# Mutations in a minibinder against an Actinomycetes EthD family reductase

The target was an EthD family reductase from Actinomycetes.

Target sequence: MPKIIAMFKFRDDKPYEECREHWKTVHSEVVTRSLPECRRYIQNVGVRVRSKAWEYDGVAELWFDDMDAIRRSFEGSRADELRADELNFADMSSSTWMIVNENEVFPGPGTAGTSA

Starting binder sequence: ELEALASIGDDAYFKYKGYRFYFVKGKLLDYGSFPFKSEPDEEVQEIPEKASEEYKKEKEKNPDLDLEDFIKEKLR

In silico complex, binder last:
């Protein structure tokens, strides 16, 4: 099951909390309706630590059944609303991504669930 | 045909002749190497690239210049 990992900084011309809130609330709804083939979607926000400035502000993880599902999701107009909405919170010049296959070495403590 | 799908300040997401373009801080962003994304023909790509360069020059003369309005005029 392939996963997209995308990393980005928030816009530098808006308050941090405004970008964070938009991503968490508005953009999460956009992703949900725009990507019906996405099986799991996780938003990761950097935890502030004294000794390190993170290179990115946010890291998104999106799971799909296969590469064809990713292709169908992003090749056409389906992702247009999602891509347009990213401008509201992300510095797109900082954005990078990769598609990965997971190797789950052992399950996490909170992996009990019914359906995604 | 040109459609602004989003615009805020000097950032924008346009659809032009069936292809999608990001502008970030008035500059045309390179396409990510997403293997499923069609690259535009050179002629189609060249027009937004030139408009981006011209916008940068005109913005220096007029700091109130709006990216969306400028791109719509140039890519009519």
């Amino acid at each position: 099951m392939p996963k997209i990992i995308a990393m980005f900084k928030f816009r530098d011309d808006k308050p941090y909390e405004e970008c964070r809130e938009h991503w968490k609330t508005v953009h999460s709804e956009v992703v949900t309706r725009s990507l019906p083939e996405c099986r799991r979607y996780i938003q990761n926000v950097g935890v502030r630590v004294r000794s390190k400035a993170w290179e990115y502000d946010g890291v998104a993880e999106l799971w799909f059944d296969d590469m064809d599902a990713i292709r169908r999701s992003f090749e056409g107009s389906r992702a247009d609303e999602l891509r347009a909405d990213e401008l509201n919170f992300a510095d797109m010049s900082s954005s990078t991504w990769m598609i990965v296959n997971e190797n789950e070495v052992f399950p996490g403590p909170g992996t009990a669930g019914t359906s995604a | 045909e040109l459609e602004a799908l989003a615009s805020i300040g000097d950032d924008a997401y346009f659809k032009y002749k069936g292809y999608r373009f990001y502008f970030v801080k008035g500059k045309l962003l390179d396409y990510g190497s997403f293997p499923f994304k069609s690259e535009p023909d050179e002629e189609v790509q060249e027009i937004p690239e030139k408009a981006s360069e011209e916008y940068k020059k005109e913005k220096e003369k007029n700091p109130d210049l709006d990216l969306e309005d400028f791109i719509k005029e140039k890519l009519r």

All structures were predicted, and every verdict on binding was computed from their interfaces rather than measured.

## Leu5Tyr, Tyr13Ile and Leu29Glu

This mutant was strongly disfavored by the calculation, and the starting design remained the running best. No reliable complex emerged. Binder Tyr13 had hydrogen-bonded to target Asp80 and packed along its helix, while binder Leu5 had touched Asp80 and Leu29 had met target Met92 and Ser93. Isoleucine cannot supply that hydrogen bond, and glutamate may suit the methionine surface poorly.

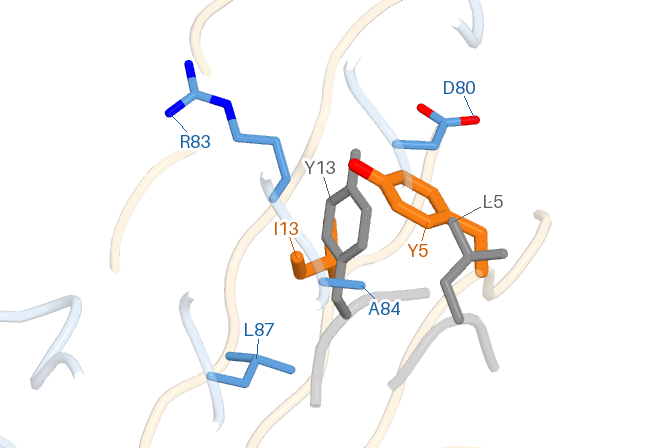
Tyr13Ile and Leu5Tyr near target Asp80, Arg83 and Ala84, with old side chains gray, new ones orange and target residues blue. Here and below, any dashes link polar atoms that lie close in one sampled model; only those that persist from model to model count as bonds in the text.

## Asp11Glu, Tyr13Phe and Tyr22Glu

Predicted binding was far weaker, with no dependable pose, and the mutant was dropped. Binder Tyr22 had packed against target Arg83, Leu87 and Met92 and hydrogen-bonded to Glu86 and the Arg83 backbone. Glutamate probably put a charge on that largely nonpolar patch, near the acidic Glu86. The binder also lost the Tyr13 hydroxyl and lengthened its salt-bridge partner for target Arg11.

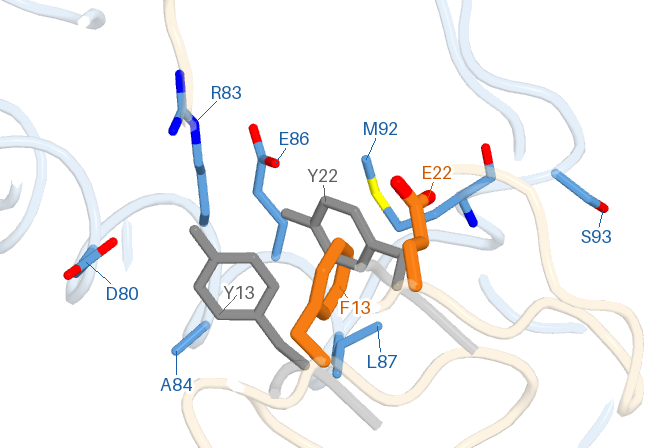
Tyr22Glu and Tyr13Phe laid onto the earlier pose, near target Asp80, Arg83, Glu86 and Leu87.

## Ser7Val, Ile8Val and Leu29Phe

The mutant ranked better and became the running best. Binder Val8 kept the packing on target Leu87, added Asn88 and made a backbone hydrogen bond to Arg11, suggesting that the smaller side chain let its strand sit closer. Binder Phe29 held target Ser93 but left Met92, and position 7 had no steady contact before or after. Individual contributions were not separated.

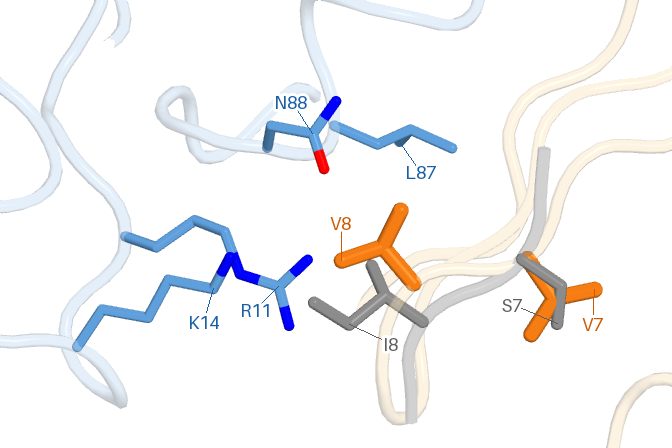
Ile8Val and Ser7Val with target Arg11, Lys14, Leu87 and Asn88.

## Tyr22Phe, Lys25Val and Tyr31Leu

These mutations gave a large predicted loss and were discarded. No pose was trustworthy, but the binder had given up the Tyr22 hydroxyl and the Lys25 charge that paired with target Asp12 and Asp91. Those polar losses seemed likelier causes than the change at binder Tyr31, which had only grazed target Met92, Ser95 and Trp97.

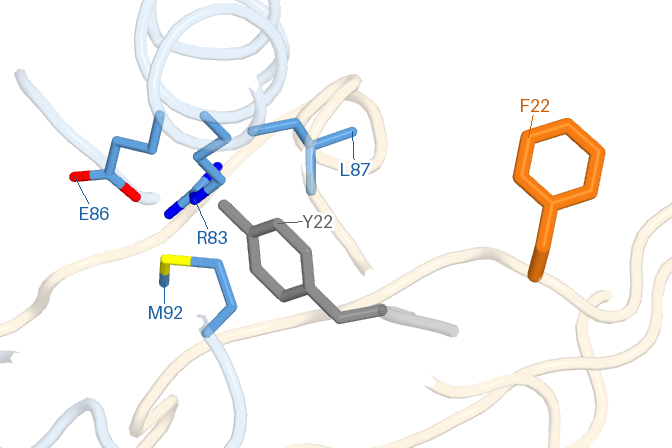
Tyr22Phe laid onto the earlier pose, with target Arg83, Glu86, Leu87 and Met92.

## Ala6Leu, Ala12Tyr and Phe34Met

The mutant ranked far worse and was not kept. Its placement was uncertain. Both binder alanines had lain at the edge of target Leu87, where larger residues may have crowded the interface. Binder Phe34 had packed on target Ile4, Phe74 and Trp97, an aromatic-rich patch that flexible methionine might fill less well.

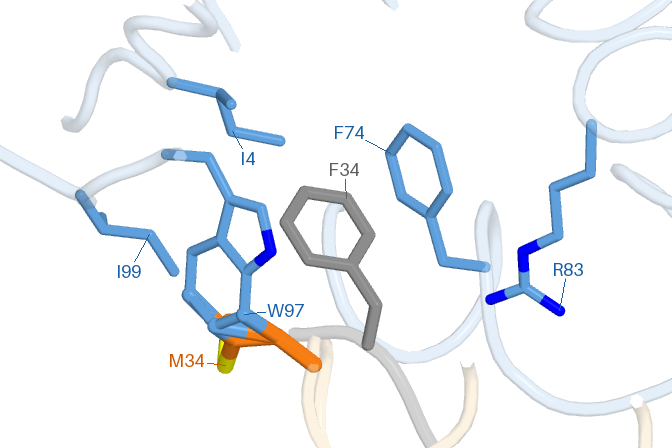
Phe34Met with target Ile4, Phe74, Arg83 and Trp97.

## Tyr22Phe and Phe36Leu

Predicted binding was weaker, so the running best stood. Binder Phe22 still packed on target Arg83, Leu87 and Met92 but lacked the hydrogen bonds to Glu86 and the Arg83 backbone. Binder Leu36 retained target Met67 and Arg71 while losing Ile70. The result was consistent with a role for the hydroxyl, the larger residue at 36, or both.

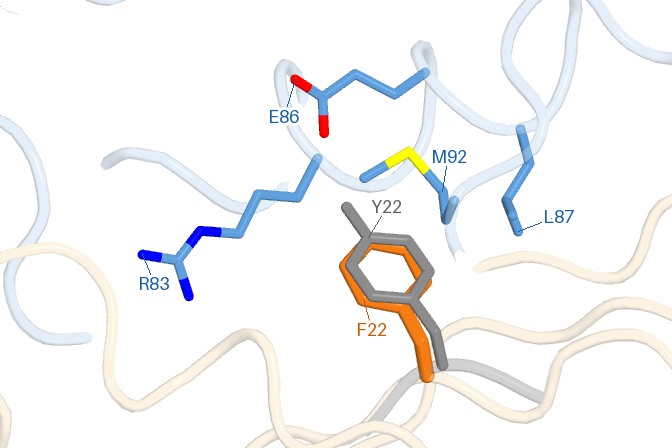
Tyr22Phe with target Arg83, Glu86, Leu87 and Met92.

## Leu5Phe, Leu28Met and Ser33Asn

The calculation favored this mutant, which became the running best. None of these binder positions touched the target steadily before or after. Binder Tyr31 gained packing on target Arg83, but the contacts otherwise left the improvement unexplained.

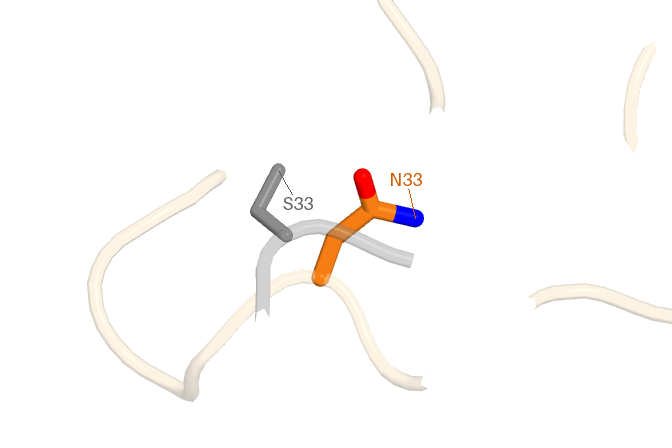
Ser33Asn, with no target residue close enough to be drawn.

## Asp11Tyr and Lys15Tyr

A large predicted loss followed, and the pair was rejected. Binder Asp11 had formed a salt bridge with target Arg11, and binder Lys15 another with target Asp80. Tyr11 instead packed on target Arg11, Leu87 and Asp91, while Tyr15 made no lasting contact. Binder Tyr22 also lost its packing on target Arg83. Added aromatic surface apparently could not replace the charge pairs.

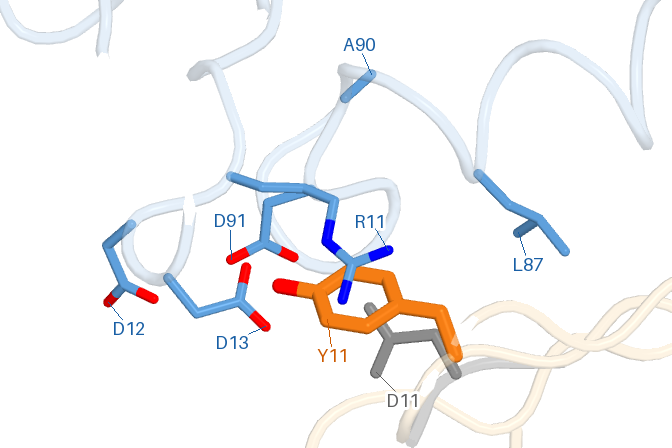
Asp11Tyr with target Arg11, Asp12, Leu87 and Asp91.

## Val8Asn and Val24Thr

This mutant ranked worse and was set aside. Binder Asn8 added hydrogen bonds to target Arg11, Lys14 and Asn88 but stopped packing on Asn88. Binder Thr24 met target Ser93 as valine had. The new bonds may not have repaid the cost of stripping water from polar groups beside target Leu87.

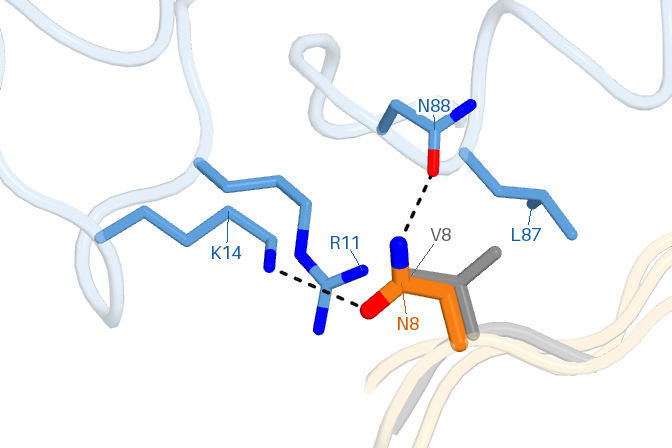
Val8Asn with target Arg11, Lys14, Leu87 and Asn88.

## Ala12Arg, Lys15Glu and Phe36Tyr

The calculation strongly disfavored these mutations, and none was retained. Without a credible pose, the causes could only be inferred. Binder Glu15 reversed the charge that had paired with target Asp80, Arg12 brought a bulky cation toward target Leu87, and Tyr36 added a hydroxyl where phenylalanine had packed on target Met67 and Arg71.

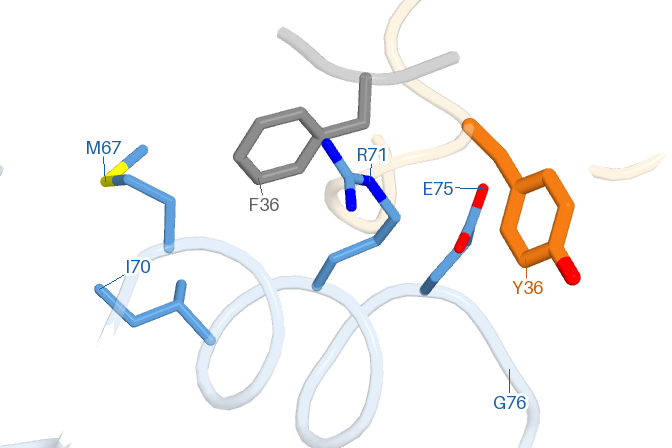
Phe36Tyr laid onto the earlier pose, with target Met67, Ile70 and Arg71.

## Ala12Val, Arg20His and Val24Ala

Predicted binding weakened, leaving the running best unchanged. Binder Arg20 had hydrogen-bonded to the backbone of target Phe74 and Glu75, despite lying near the like-charged Arg83. The shorter His20 bonded to Arg83 but lost those backbone links, so reach may have mattered. Binder Val12, like alanine, only brushed target Leu87, and Ala24 loosened the contact with target Ser93.

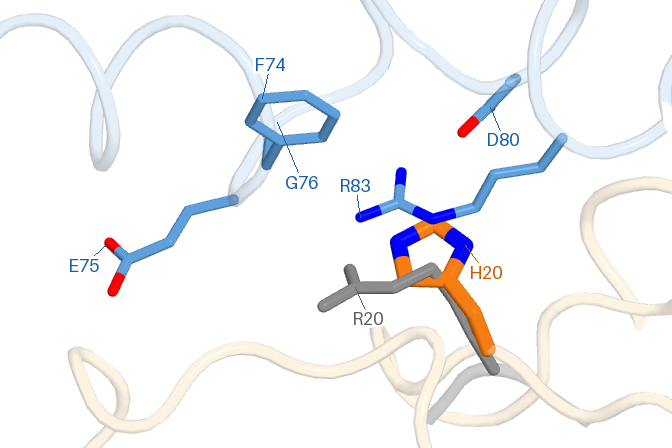
Arg20His with target Phe74, Glu75, Asp80 and Arg83.

## Val8Tyr and Tyr31Trp

The pair produced a predicted loss and was not carried forward. Both binder residues touched more of the target, with Tyr8 adding Ala84 and Trp31 adding Ser95 and Trp97. However, position 8 lost its backbone hydrogen bond to target Arg11, perhaps because the ring held the strand away.

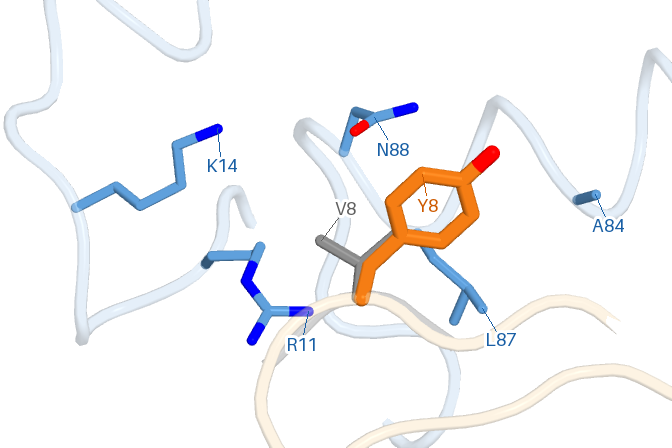
Val8Tyr with target Arg11, Ala84, Leu87 and Asn88.

## Val8Asn, Lys25Asn and Phe29Met

This mutant ranked far worse and was dropped. It had no settled pose. Asn8 had earlier appeared in a milder loss, which pointed toward the accompanying changes. Binder Asn25 lacked the charge to pair with target Asp12 and Asp91, and Met29 replaced a ring that had rested on target Met92 and Ser93.

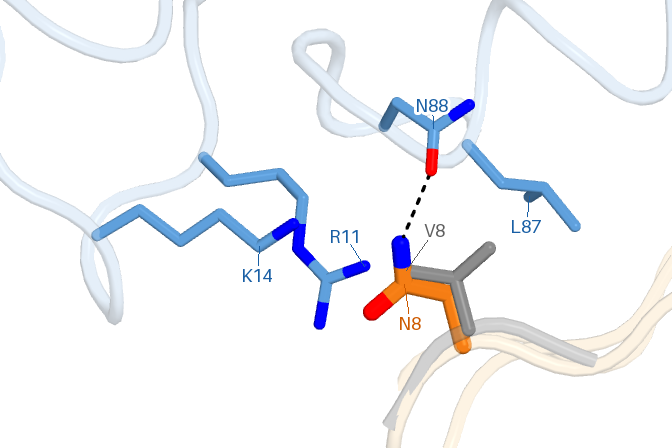
Val8Asn with target Arg11, Lys14, Leu87 and Asn88.

## Ala12Arg, Val24Thr and Tyr31Arg

Predicted binding fell sharply, and the running best stayed. No convincing complex formed. Binder Tyr31 had packed on target Arg83 and Met92, so arginine there risked charge repulsion. Binder Arg12 again brought bulk and charge near target Leu87, whereas Thr24 had previously preserved the contact with target Ser93.

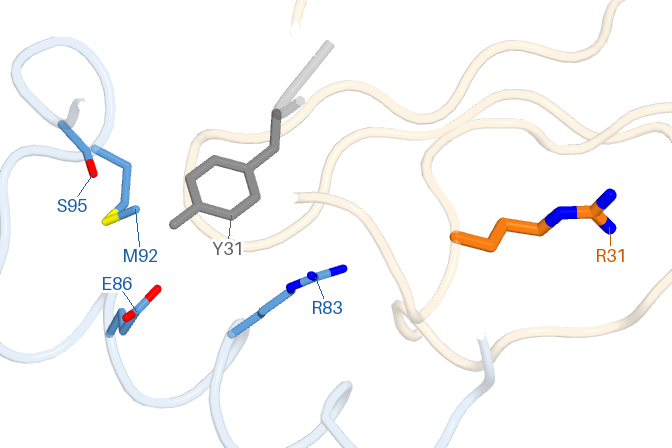
Tyr31Arg laid onto the earlier pose, with target Arg83, Glu86 and Met92.

## Asp11Glu, Lys25Arg and Tyr31Glu

The mutant was heavily disfavored by the calculation and was discarded. Its pose was unreliable. Binder positions 11 and 25 kept their charges, although longer side chains may have disturbed the salt bridges to target Arg11, Asp12 and Asp91. Binder Glu31 put a charge where a ring had met target Met92, not far from the acidic Glu86.

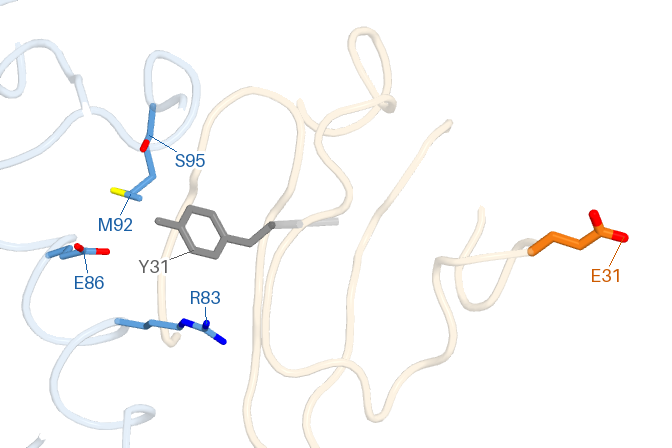
Tyr31Glu laid onto the earlier pose, with target Arg83, Glu86 and Met92.

## Ala4Ile and Tyr31Val

These mutations gave a predicted gain and formed the new running best. Binder Ile4 lost contact with target Asp80, and Val31 kept target Arg83 but left Met92. Meanwhile, binder Phe5, Ala6 and Lys25 gained packing on target Asp80, Ala84 and Asp91, respectively. The binder may have settled more closely, though neither mutation could be credited alone.

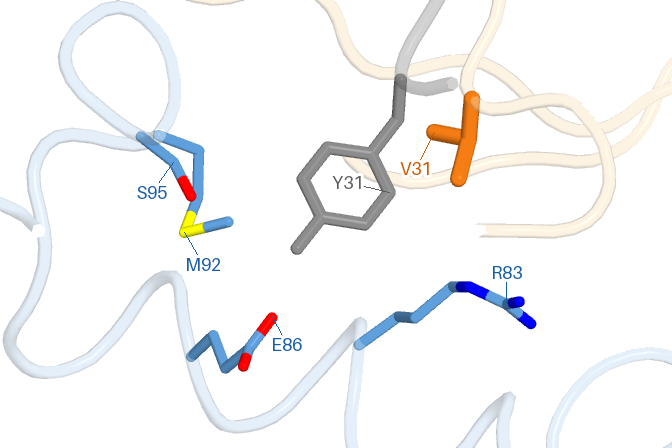
Tyr31Val with target Arg83, Glu86, Met92 and Ser95.

## Phe5Tyr and Val24Ala

Predicted binding was essentially unchanged, and the running best was retained. Binder Tyr5 still packed on target Asp80 and Ala24 on target Ser93, suggesting some tolerance at both positions. Binder Lys25 lost its salt bridge to target Asp91 but gained packing on Ser93.

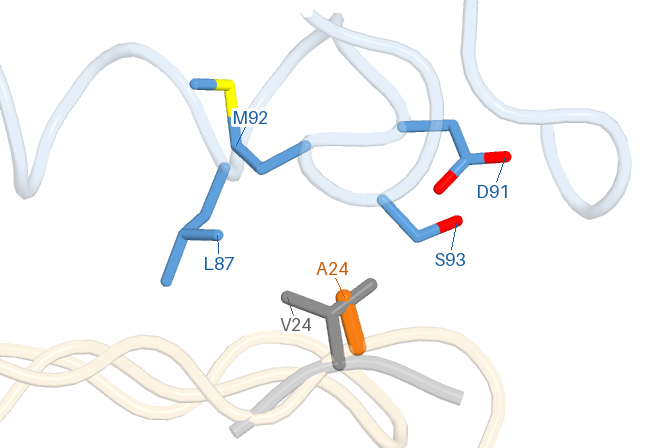
Val24Ala with target Leu87, Asp91, Met92 and Ser93.

## The final design and the target's preferences

The best design overall carried Ala4Ile, Leu5Phe, Ser7Val, Ile8Val, Leu28Met, Leu29Phe, Tyr31Val and Ser33Asn. It ranked far better than the start, and its interface was confidently predicted.

Final binder sequence: ELEIFAVVGDDAYFKYKGYRFYFVKGKMFDVGNFPFKSEPDEEVQEIPEKASEEYKKEKEKNPDLDLEDFIKEKLR

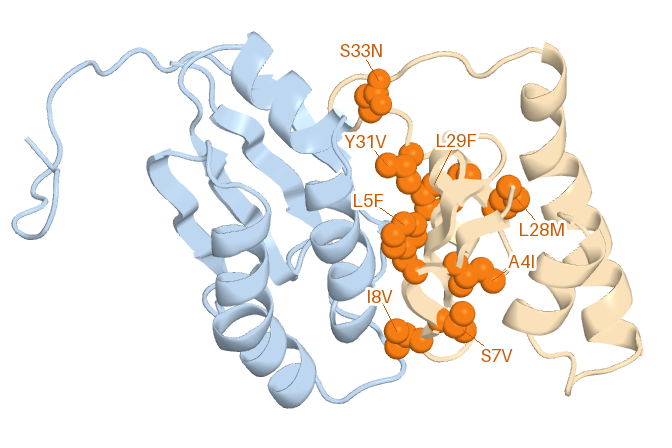
The final complex, with the target pale blue, the binder pale orange and side chains differing from the start as orange spheres.

Because mutations always came in groups, preferences at single positions remained inferences. The predictions favored binder strands lying against the target helix from Asp80 to Asn88, with tyrosines at binder positions 13 and 22 supplying both packing and hydrogen bonds. Around them, they favored complementary charges: binder Asp11 for target Arg11, binder Lys15 and Arg20 for target Asp80, and binder Lys25 for target Asp12 and Asp91.

Small nonpolar residues were preferred at binder positions 6, 8 and 12, near target Ala84 and Leu87, and valine served at 31 against target Arg83. Phenylalanines were retained at binder position 34, against target Phe74 and Trp97, and at 36, against target Met67 and Arg71. The calculation disfavored mutants that removed the hydroxyls at 13 or 22, neutralized or reversed the paired charges, enlarged position 12, placed asparagine or tyrosine at 8, or charged position 31. Extra contacts alone did not ensure stronger predicted binding.